# Fitting a Helical Minibinder to a Cupin Domain

The surface covered by the binder was mostly a stretch of β-strands, where aromatic and aliphatic side chains lay among charged residues and neighboring loops. It belonged to the target, a cupin domain-containing protein annotated as an (S)-ureidoglycine aminohydrolase.

Target sequence: MPGLIRKSFDSPEETRPFEDGKGQLQLVHMEGGGVGRATFEPGWKWSEHVKPIAQTDSCQAAHKGYFVSGRMKVVMDDGEEMEYGPGDFAVIPPGHDAWTVGDEACVVIDWQGFSDYAKR

Starting 70-residue minibinder: SLEEEYQEEMNQYYLMIQTLQDEAEYTRKKGGDPKIYANLMRHSGGLAQMMQEYEEGYEALMAELEELAQ

The two are predicted to dock like this:
Amino acid sequence: MPGLIRKSFDSPEETRPFEDGKGQLQLVHMEGGGVGRATFEPGWKWSEHVKPIAQTDSCQAAHKGYFVSGRMKVVMDDGEEMEYGPGDFAVIPPGHDAWTVGDEACVVIDWQGFSDYAKR
Amino acid sequence: SLEEEYQEEMNQYYLMIQTLQDEAEYTRKKGGDPKIYANLMRHSGGLAQMMQEYEEGYEALMAELEELAQ
């Protein structure tokens, strides 16, 4: 059979829920790297809803992402912070906390940091 | 090597562009916000332009280095 591959977030290879129903990560794996689509519900915070799974002091994933919708605040371990919103590209180094801003879900595509994210 | 770094960057551009275009189609198919669709398409187009400029810059650099080696 031909080696053609098609993958979609409608049928992700893996889905990882966050704690307390505060969202999920959908993953597809492609040659050259995986891609994640995360939905962070209102009230989501990494240190509340992912930290119990990750069991690290802060998020150690390095992210290269694009914010599809919603808004998110990110605070680095050294205190640097930024709020992201729809249409923003982001590079987020290891060592941060983050939370959804407002009452709409934050949807993010990430090409780098989701391989082990929220993995039980 | 310069060539390995170049190929990795080009592959990353391609994957990002393809991912944004797929998300745009997903948004359109679900009857989602047209503004989200428009952003995804515009930004995937911007990435495509950046990829082309990066490729042209790399090609120009390699041609210059080849000239200097003669």

The binder's first helix lay across the target's Val35, Trp111, Ile109 and Arg37, while its second met Tyr66, Val68 and Phe89. Each mutant was made from the best design so far, called the template, and compared with it. All structures and binding outcomes described here were computed, not measured.

## 1. Positions 16 and 29

In the binder's first helix, methionine 16 was changed to leucine and lysine 29 to arginine. Met16 had rested on the target's Trp111, while Lys29 had no lasting partner.

Predicted affinity fell sharply, and the template was kept. The mutant could not be placed reliably on the target. Branched leucine may fit against tryptophan less well than flexible methionine, although this pair did not separate the two effects.

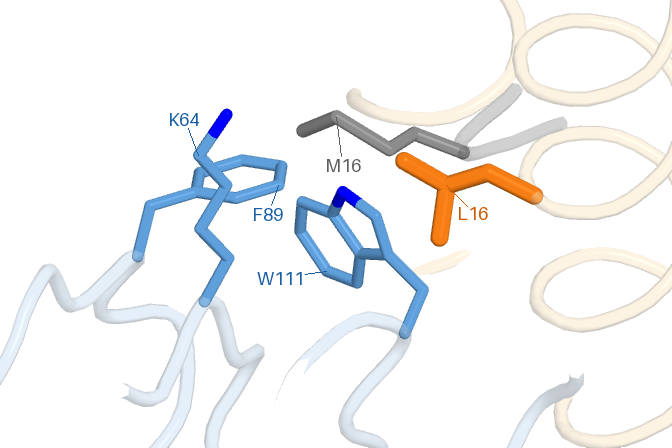
Methionine 16 to leucine near Lys64, Phe89 and Trp111, with the old side chain gray, the new one orange and target residues blue. Here and below, any dashes link polar atoms that lie close in one sampled model; the text follows the consensus of the predictions, so the two can differ.

## 2. Position 19

Threonine 19, in the first helix, was changed to serine. It had touched the target's Ile109 and Trp111 and hydrogen-bonded to the latter.

The mutant was predicted to bind more tightly and became the template. Ser19 lost the Ile109 contact but kept both its packing and its hydrogen bond with Trp111. The hydroxyl was probably the useful part, and threonine's extra methyl may have crowded the site.

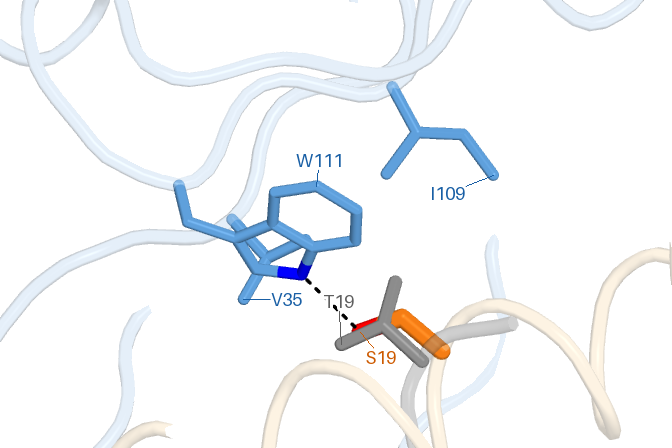
Threonine 19 to serine beside the target's Val35, Ile109 and Trp111.

## 3. Positions 14 and 43

This mutant combined tyrosine 14 to isoleucine with histidine 43 to tyrosine. Tyr14 had touched the target's Met1. His43, on the second helix, had hydrogen-bonded to the target's Tyr66 and packed against it, Gly87 and Phe89.

The pair was computed to be strongly unfavorable and was dropped. No dependable binding geometry emerged. A longer ring at position 43 may have overfilled the space and broken the hydrogen bond, but neither substitution was tested alone.

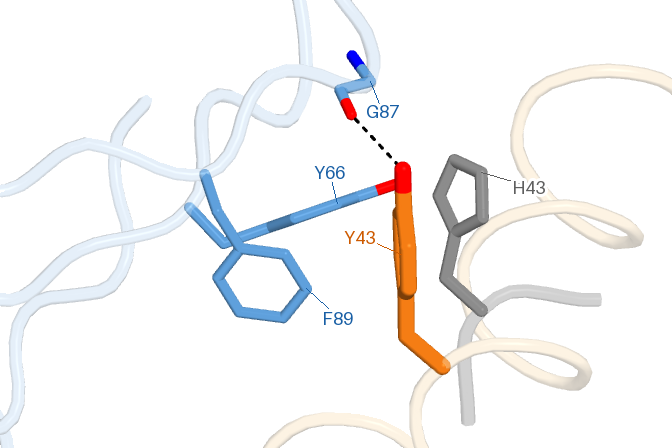
Histidine 43 to tyrosine beside the target's Tyr66, Gly87 and Phe89.

## 4. Position 15

Leucine 15 was changed to histidine. From the first helix, it had nestled against the target's Met30, Val35 and Trp111.

Predicted binding was greatly reduced, so leucine stayed. His15 retained only the Met30 contact. A flat, polar ring was probably a poor match for this hydrophobic patch.

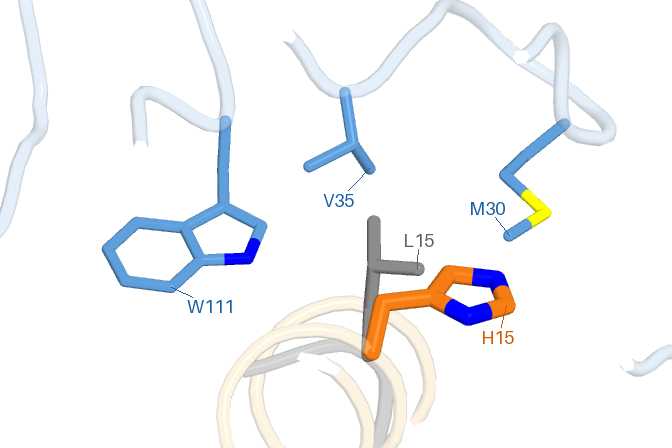
Leucine 15 to histidine among the target's Met30, Val35 and Trp111.

## 5. Position 15

The same leucine 15, with its contacts to the target's Met30, Val35 and Trp111, was next changed to phenylalanine.

The mutant was predicted to bind far more weakly and was set aside. Its position on the target was uncertain. Since a nonpolar ring also fared badly, the site appeared to select for size and shape as well as hydrophobicity.

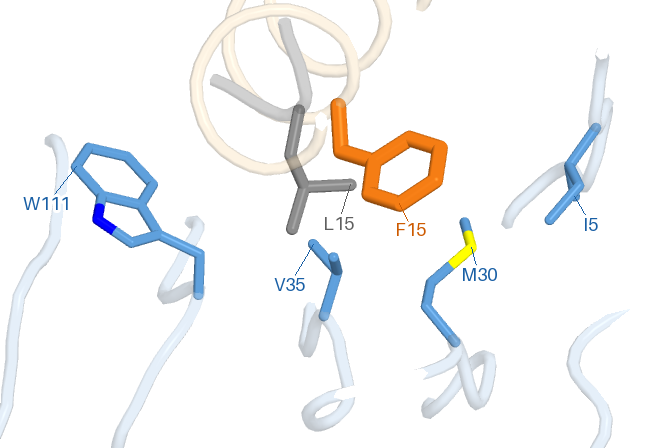
Leucine 15 to phenylalanine with the target's Ile5, Met30, Val35 and Trp111.

## 6. Position 16

Methionine 16, which lay against the target's Trp111, was changed to arginine.

Predicted affinity fell steeply, and methionine was retained. No convincing complex was obtained. Arginine is also long and flexible, but its charge may have been costly to bury, especially near the target's Lys64.

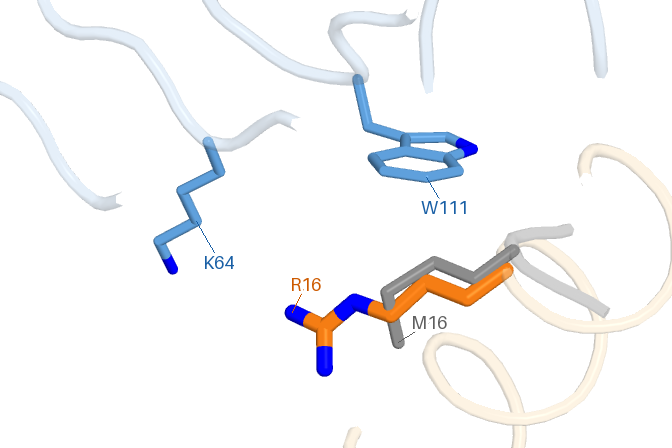
Methionine 16 to arginine near the target's Lys64 and Trp111.

## 7. Positions 14 and 23

Tyrosine 14 to tryptophan was paired with glutamate 23 to alanine, both in the first helix. Tyr14 had touched the target's Met1. Glu23 had formed a salt bridge with the target's Arg37 and packed against it, Val68 and Ile109.

The mutant was computed to be highly unfavorable and was discarded. It had no well-defined placement. Alanine offers neither glutamate's charge nor its reach, making it the likelier cause, though the tryptophan could have contributed.

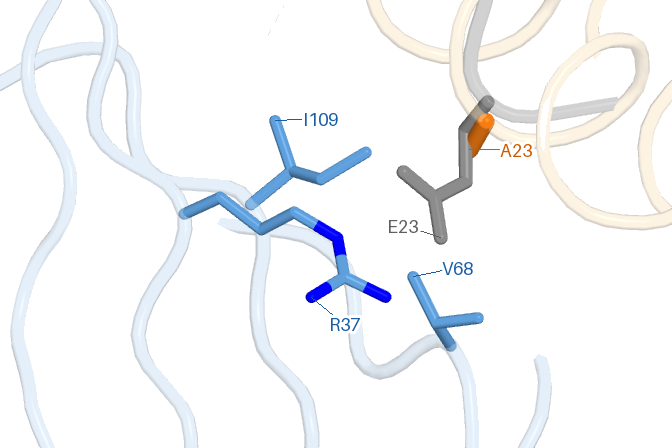
Glutamate 23 to alanine, overlaid on the template's pose, with the target's Arg37, Val68 and Ile109.

## 8. Position 39

On the second helix, asparagine 39 was changed to arginine. It had only grazed the target's Tyr66.

Predicted affinity rose, and Arg39 entered the template. It hydrogen-bonded to the backbone of the target's Val68 and lay against Pro86 and Gly87. Its length probably brought a hydrogen-bond donor within range of backbone that asparagine could not reach.

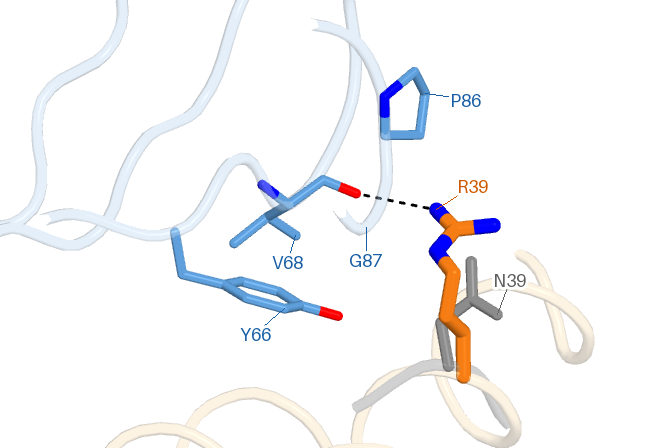
Asparagine 39 to arginine with the target's Tyr66, Val68, Pro86 and Gly87.

## 9. Positions 30 and 36

Lysine 30 was changed to glutamine, and isoleucine 36 to lysine. Lys30, on the first helix, had brushed the target's Asp10. Ile36, on the second, had made slight contact with the target's Val68 and Ser69.

Predicted binding was severely reduced, and neither was adopted. The mutant lacked a reliable pose, which such faint original contacts did not explain. Removing a positive charge near an aspartate or adding one near a valine could each have played a part.

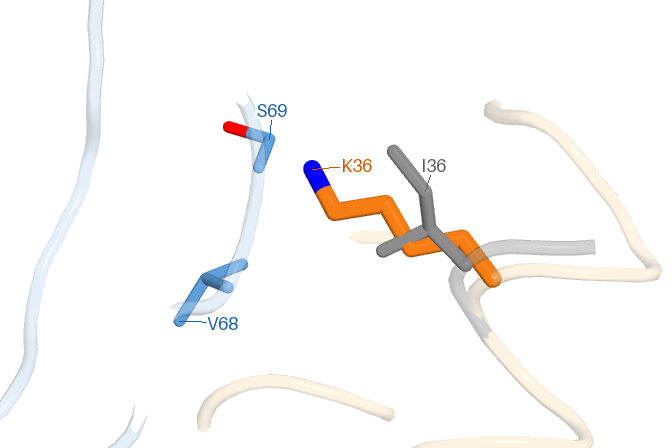
Isoleucine 36 to lysine near the target's Val68 and Ser69.

## 10. Position 23

Glutamate 23 was changed to leucine. It had been salt-bridged to the target's Arg37 and in contact with Val68 and Ile109.

The mutant was predicted to bind much more weakly, leaving the template as it was. Its docking was again uncertain. Leucine supplies hydrophobic bulk but cannot pair with arginine, which suggested that the charge mattered.

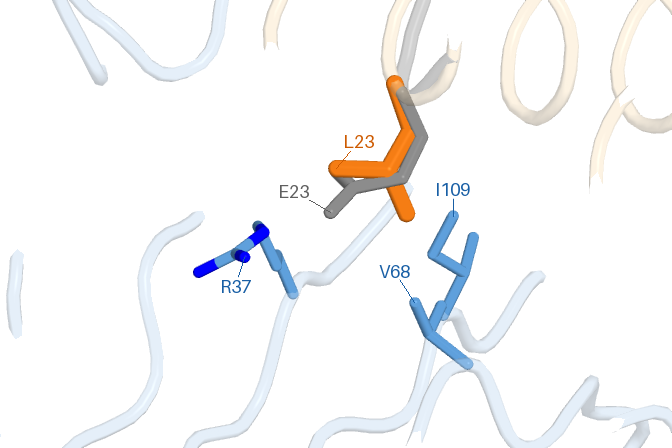
Glutamate 23 to leucine, superposed on the template's pose, with the target's Arg37, Val68 and Ile109.

## 11. Positions 12 and 29

Glutamine 12 to phenylalanine was combined with lysine 29 to arginine, both in the first helix. Gln12 had skimmed the target's Gly32 and Trp111, and Lys29 had made no consistent contact.

Predicted binding was improved, and both were carried forward. Phe12 packed against the target's Lys64 and Trp111, while Arg29 formed a salt bridge with Asp10. Either could account for the gain. Arginine's acceptance here also pointed to Leu16 as the problem in mutant 1, though the template had since changed.

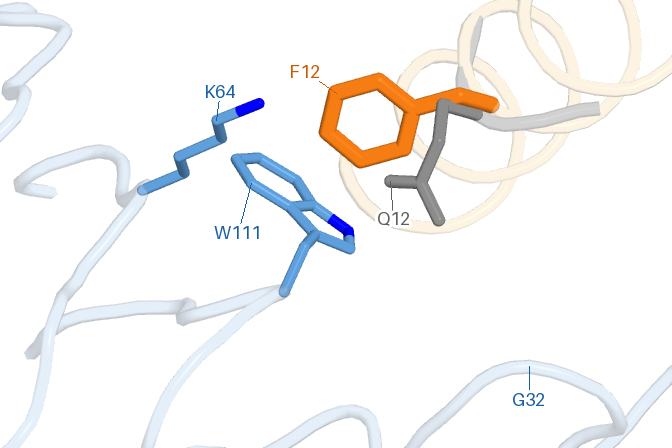
Glutamine 12 to phenylalanine with the target's Gly32, Lys64 and Trp111.

## 12. Position 22

Aspartate 22, a first-helix residue in marginal contact with the target's Lys7, was changed to threonine.

The substitution was computed to be favorable and joined the template. Thr22 packed against the target's Phe9, and the binder's Leu15 gained a contact with the target's Gly33. An uncharged side chain bearing a methyl probably suited the aromatic ring better than a carboxylate did.

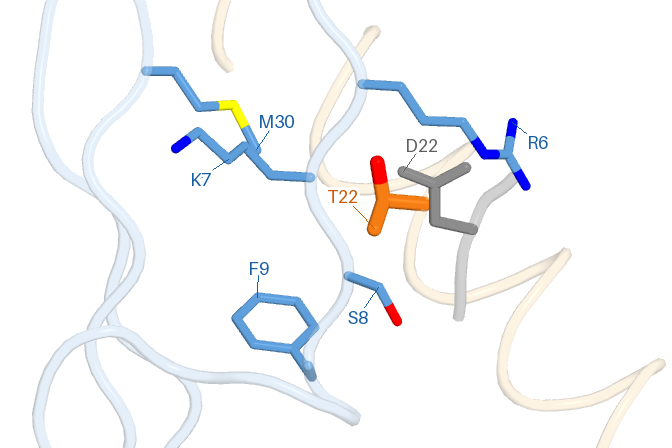
Aspartate 22 to threonine with the target's Arg6, Lys7, Ser8, Phe9 and Met30.

## 13. Positions 40 and 47

In the second helix, leucine 40 was changed to glutamate and leucine 47 to isoleucine. Leu40 had covered the target's Tyr66 and Val68, and Leu47 had met Phe89.

Predicted affinity fell a long way, and both leucines stayed. Glu40 kept the Tyr66 contact but lost Val68, Ile47 still touched Phe89, and the binder's Arg39 picked up the target's Gly87. A carboxylate on a hydrophobic patch seemed the likelier liability, although it was not isolated.

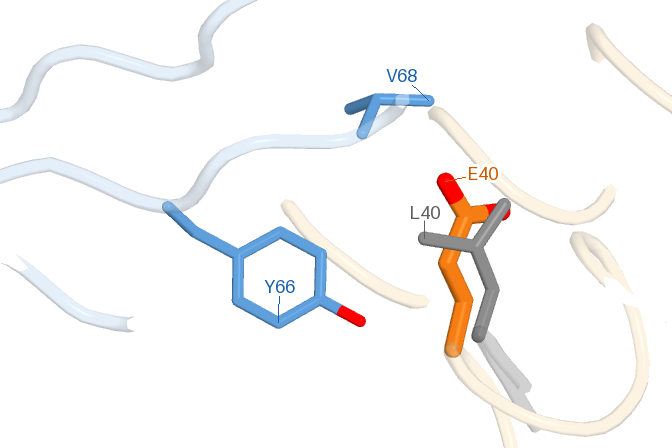
Leucine 40 to glutamate beside the target's Tyr66 and Val68.

## 14. Position 14

Tyrosine 14 was changed to leucine. In this template it had no persistent contact with the target.

Predicted binding was essentially unchanged, and tyrosine was kept. Leu14 found no regular partner either, suggesting that this position lay outside the working interface.

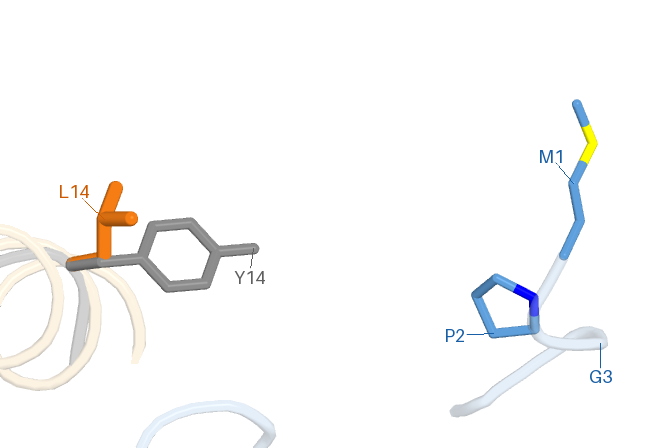
Tyrosine 14 to leucine with the target's Met1, Pro2 and Gly3.

## 15. Position 47

Leucine 47, which leaned on the target's Phe89, was changed to glutamine.

Predicted affinity held about level, so the template stood. Gln47 also packed against Phe89. The site may be exposed enough to accept a polar tip, and its tolerance strengthened the case against Glu40 in mutant 13.

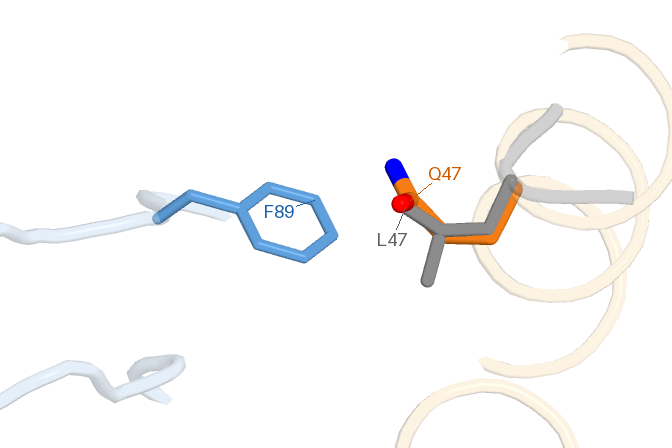
Leucine 47 to glutamine beside the target's Phe89.

## 16. Positions 16 and 22

This mutant carried methionine 16 to tryptophan and threonine 22 to glutamine. Met16 had packed against the target's Trp111, and Thr22 against Phe9.

It was predicted to bind far more weakly and was not kept. No trustworthy arrangement was found. The rigid indole may have been too bulky, or glutamine may have lost the Phe9 contact, or both.

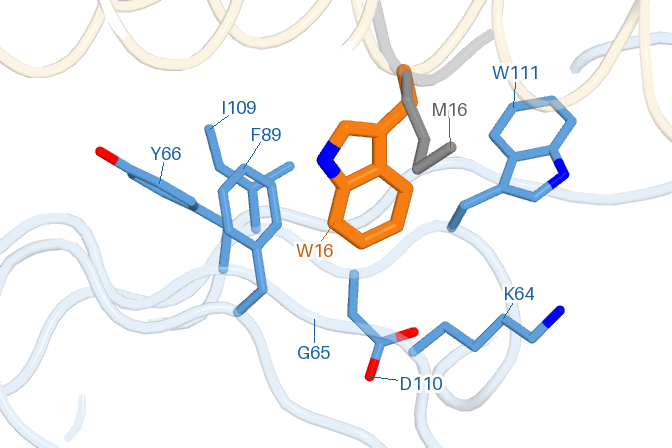
Methionine 16 to tryptophan with target residues including Lys64, Tyr66, Phe89, Ile109 and Trp111.

## 17. Position 23

Glutamate 23, the salt-bridge partner of the target's Arg37 and a neighbor of Val68 and Ile109, was changed to histidine.

Predicted binding was greatly reduced, and glutamate remained. His23 still packed against the same residues, but the salt bridge was gone, as was the contact between the binder's Thr22 and the target's Phe9. As with alanine and leucine, the missing negative charge was the simplest explanation.

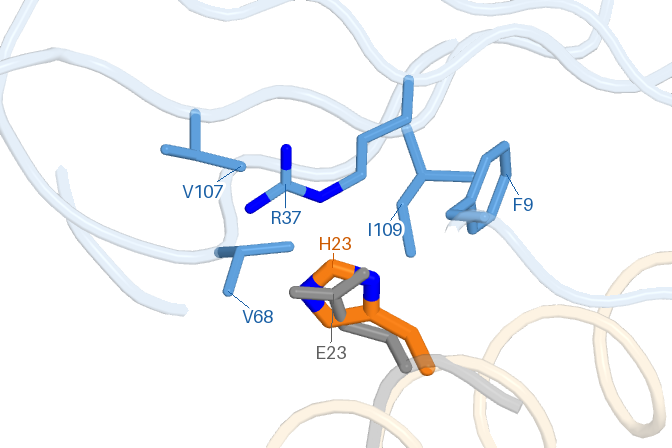
Glutamate 23 to histidine with the target's Phe9, Arg37, Val68, Val107 and Ile109.

## 18. Positions 14 and 15

Tyrosine 14 was changed to tryptophan, and leucine 15 to valine. Tyr14 had no stable partner, whereas Leu15 had packed against the target's Gly33, Val35 and Trp111.

Predicted affinity was about the same, and the template was retained. Trp14 just reached the target's Glu31, and Val15 traded leucine's contacts for Gly32. Those losses did not explain the neutral result. Position 15 may accept a smaller aliphatic group more readily than a ring, or Trp14 may have compensated.

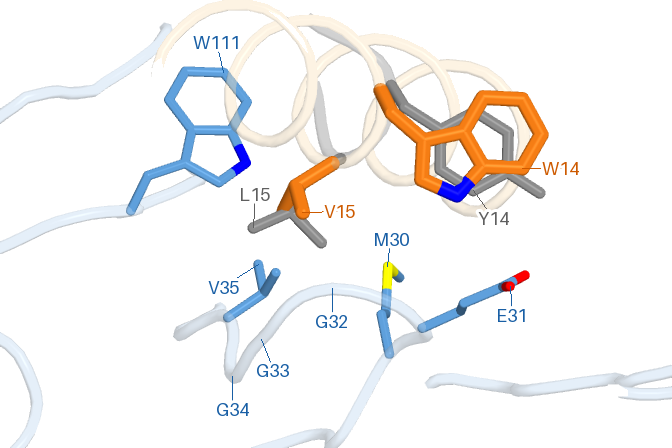
Leucine 15 to valine and tyrosine 14 to tryptophan, with the target's Met30 through Val35 and Trp111.

## The resulting design

The best design was mutant 12, which carried Phe12, Ser19, Thr22, Arg29 and Arg39. It was predicted to bind far more tightly than the starting design, with a confidently modelled interface.

Final sequence: SLEEEYQEEMNFYYLMIQSLQTEAEYTRRKGGDPKIYARLMRHSGGLAQMMQEYEEGYEALMAELEELAQ

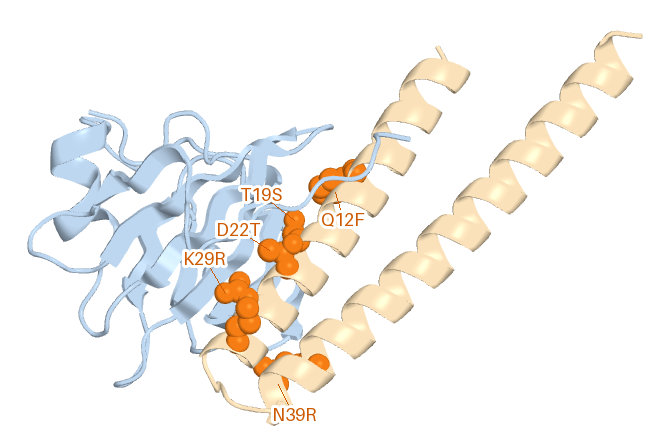
The whole final complex, with the target pale blue, the binder pale orange and side chains that differ from the start as orange spheres.

## What this target wants

Around the target's Trp111, the predictions favored a closely fitted cluster of binder side chains: an aliphatic residue at 15, flexible methionine at 16 and a small hydroxyl at 19, with Leu20 bridging to the target's Tyr66. Phenylalanine at 12 extended this cluster, although it was only tested alongside Arg29.

They also favored glutamate at binder position 23, opposite the target's Arg37, and threonine at 22, against Phe9. The binder's Arg29 and Lys30 both formed salt bridges with the target's Asp10. Arg29 also hydrogen-bonded to the target's Ser8, but lay close to the like-charged Arg6.

On the second helix, the preferred model had Arg39 reaching the backbone of the target's Val68, with hydrophobic Leu40 and hydrogen-bonding His43 on the target's Tyr66. Binder positions 14 and 47 allowed some variation.

The predictions argued most clearly against rings at 15, arginine at 16 and loss of the negative charge at 23. Paired substitutions also cast doubt on leucine or tryptophan at 16, glutamate at 40, tyrosine at 43, and glutamine at 30 combined with lysine at 36.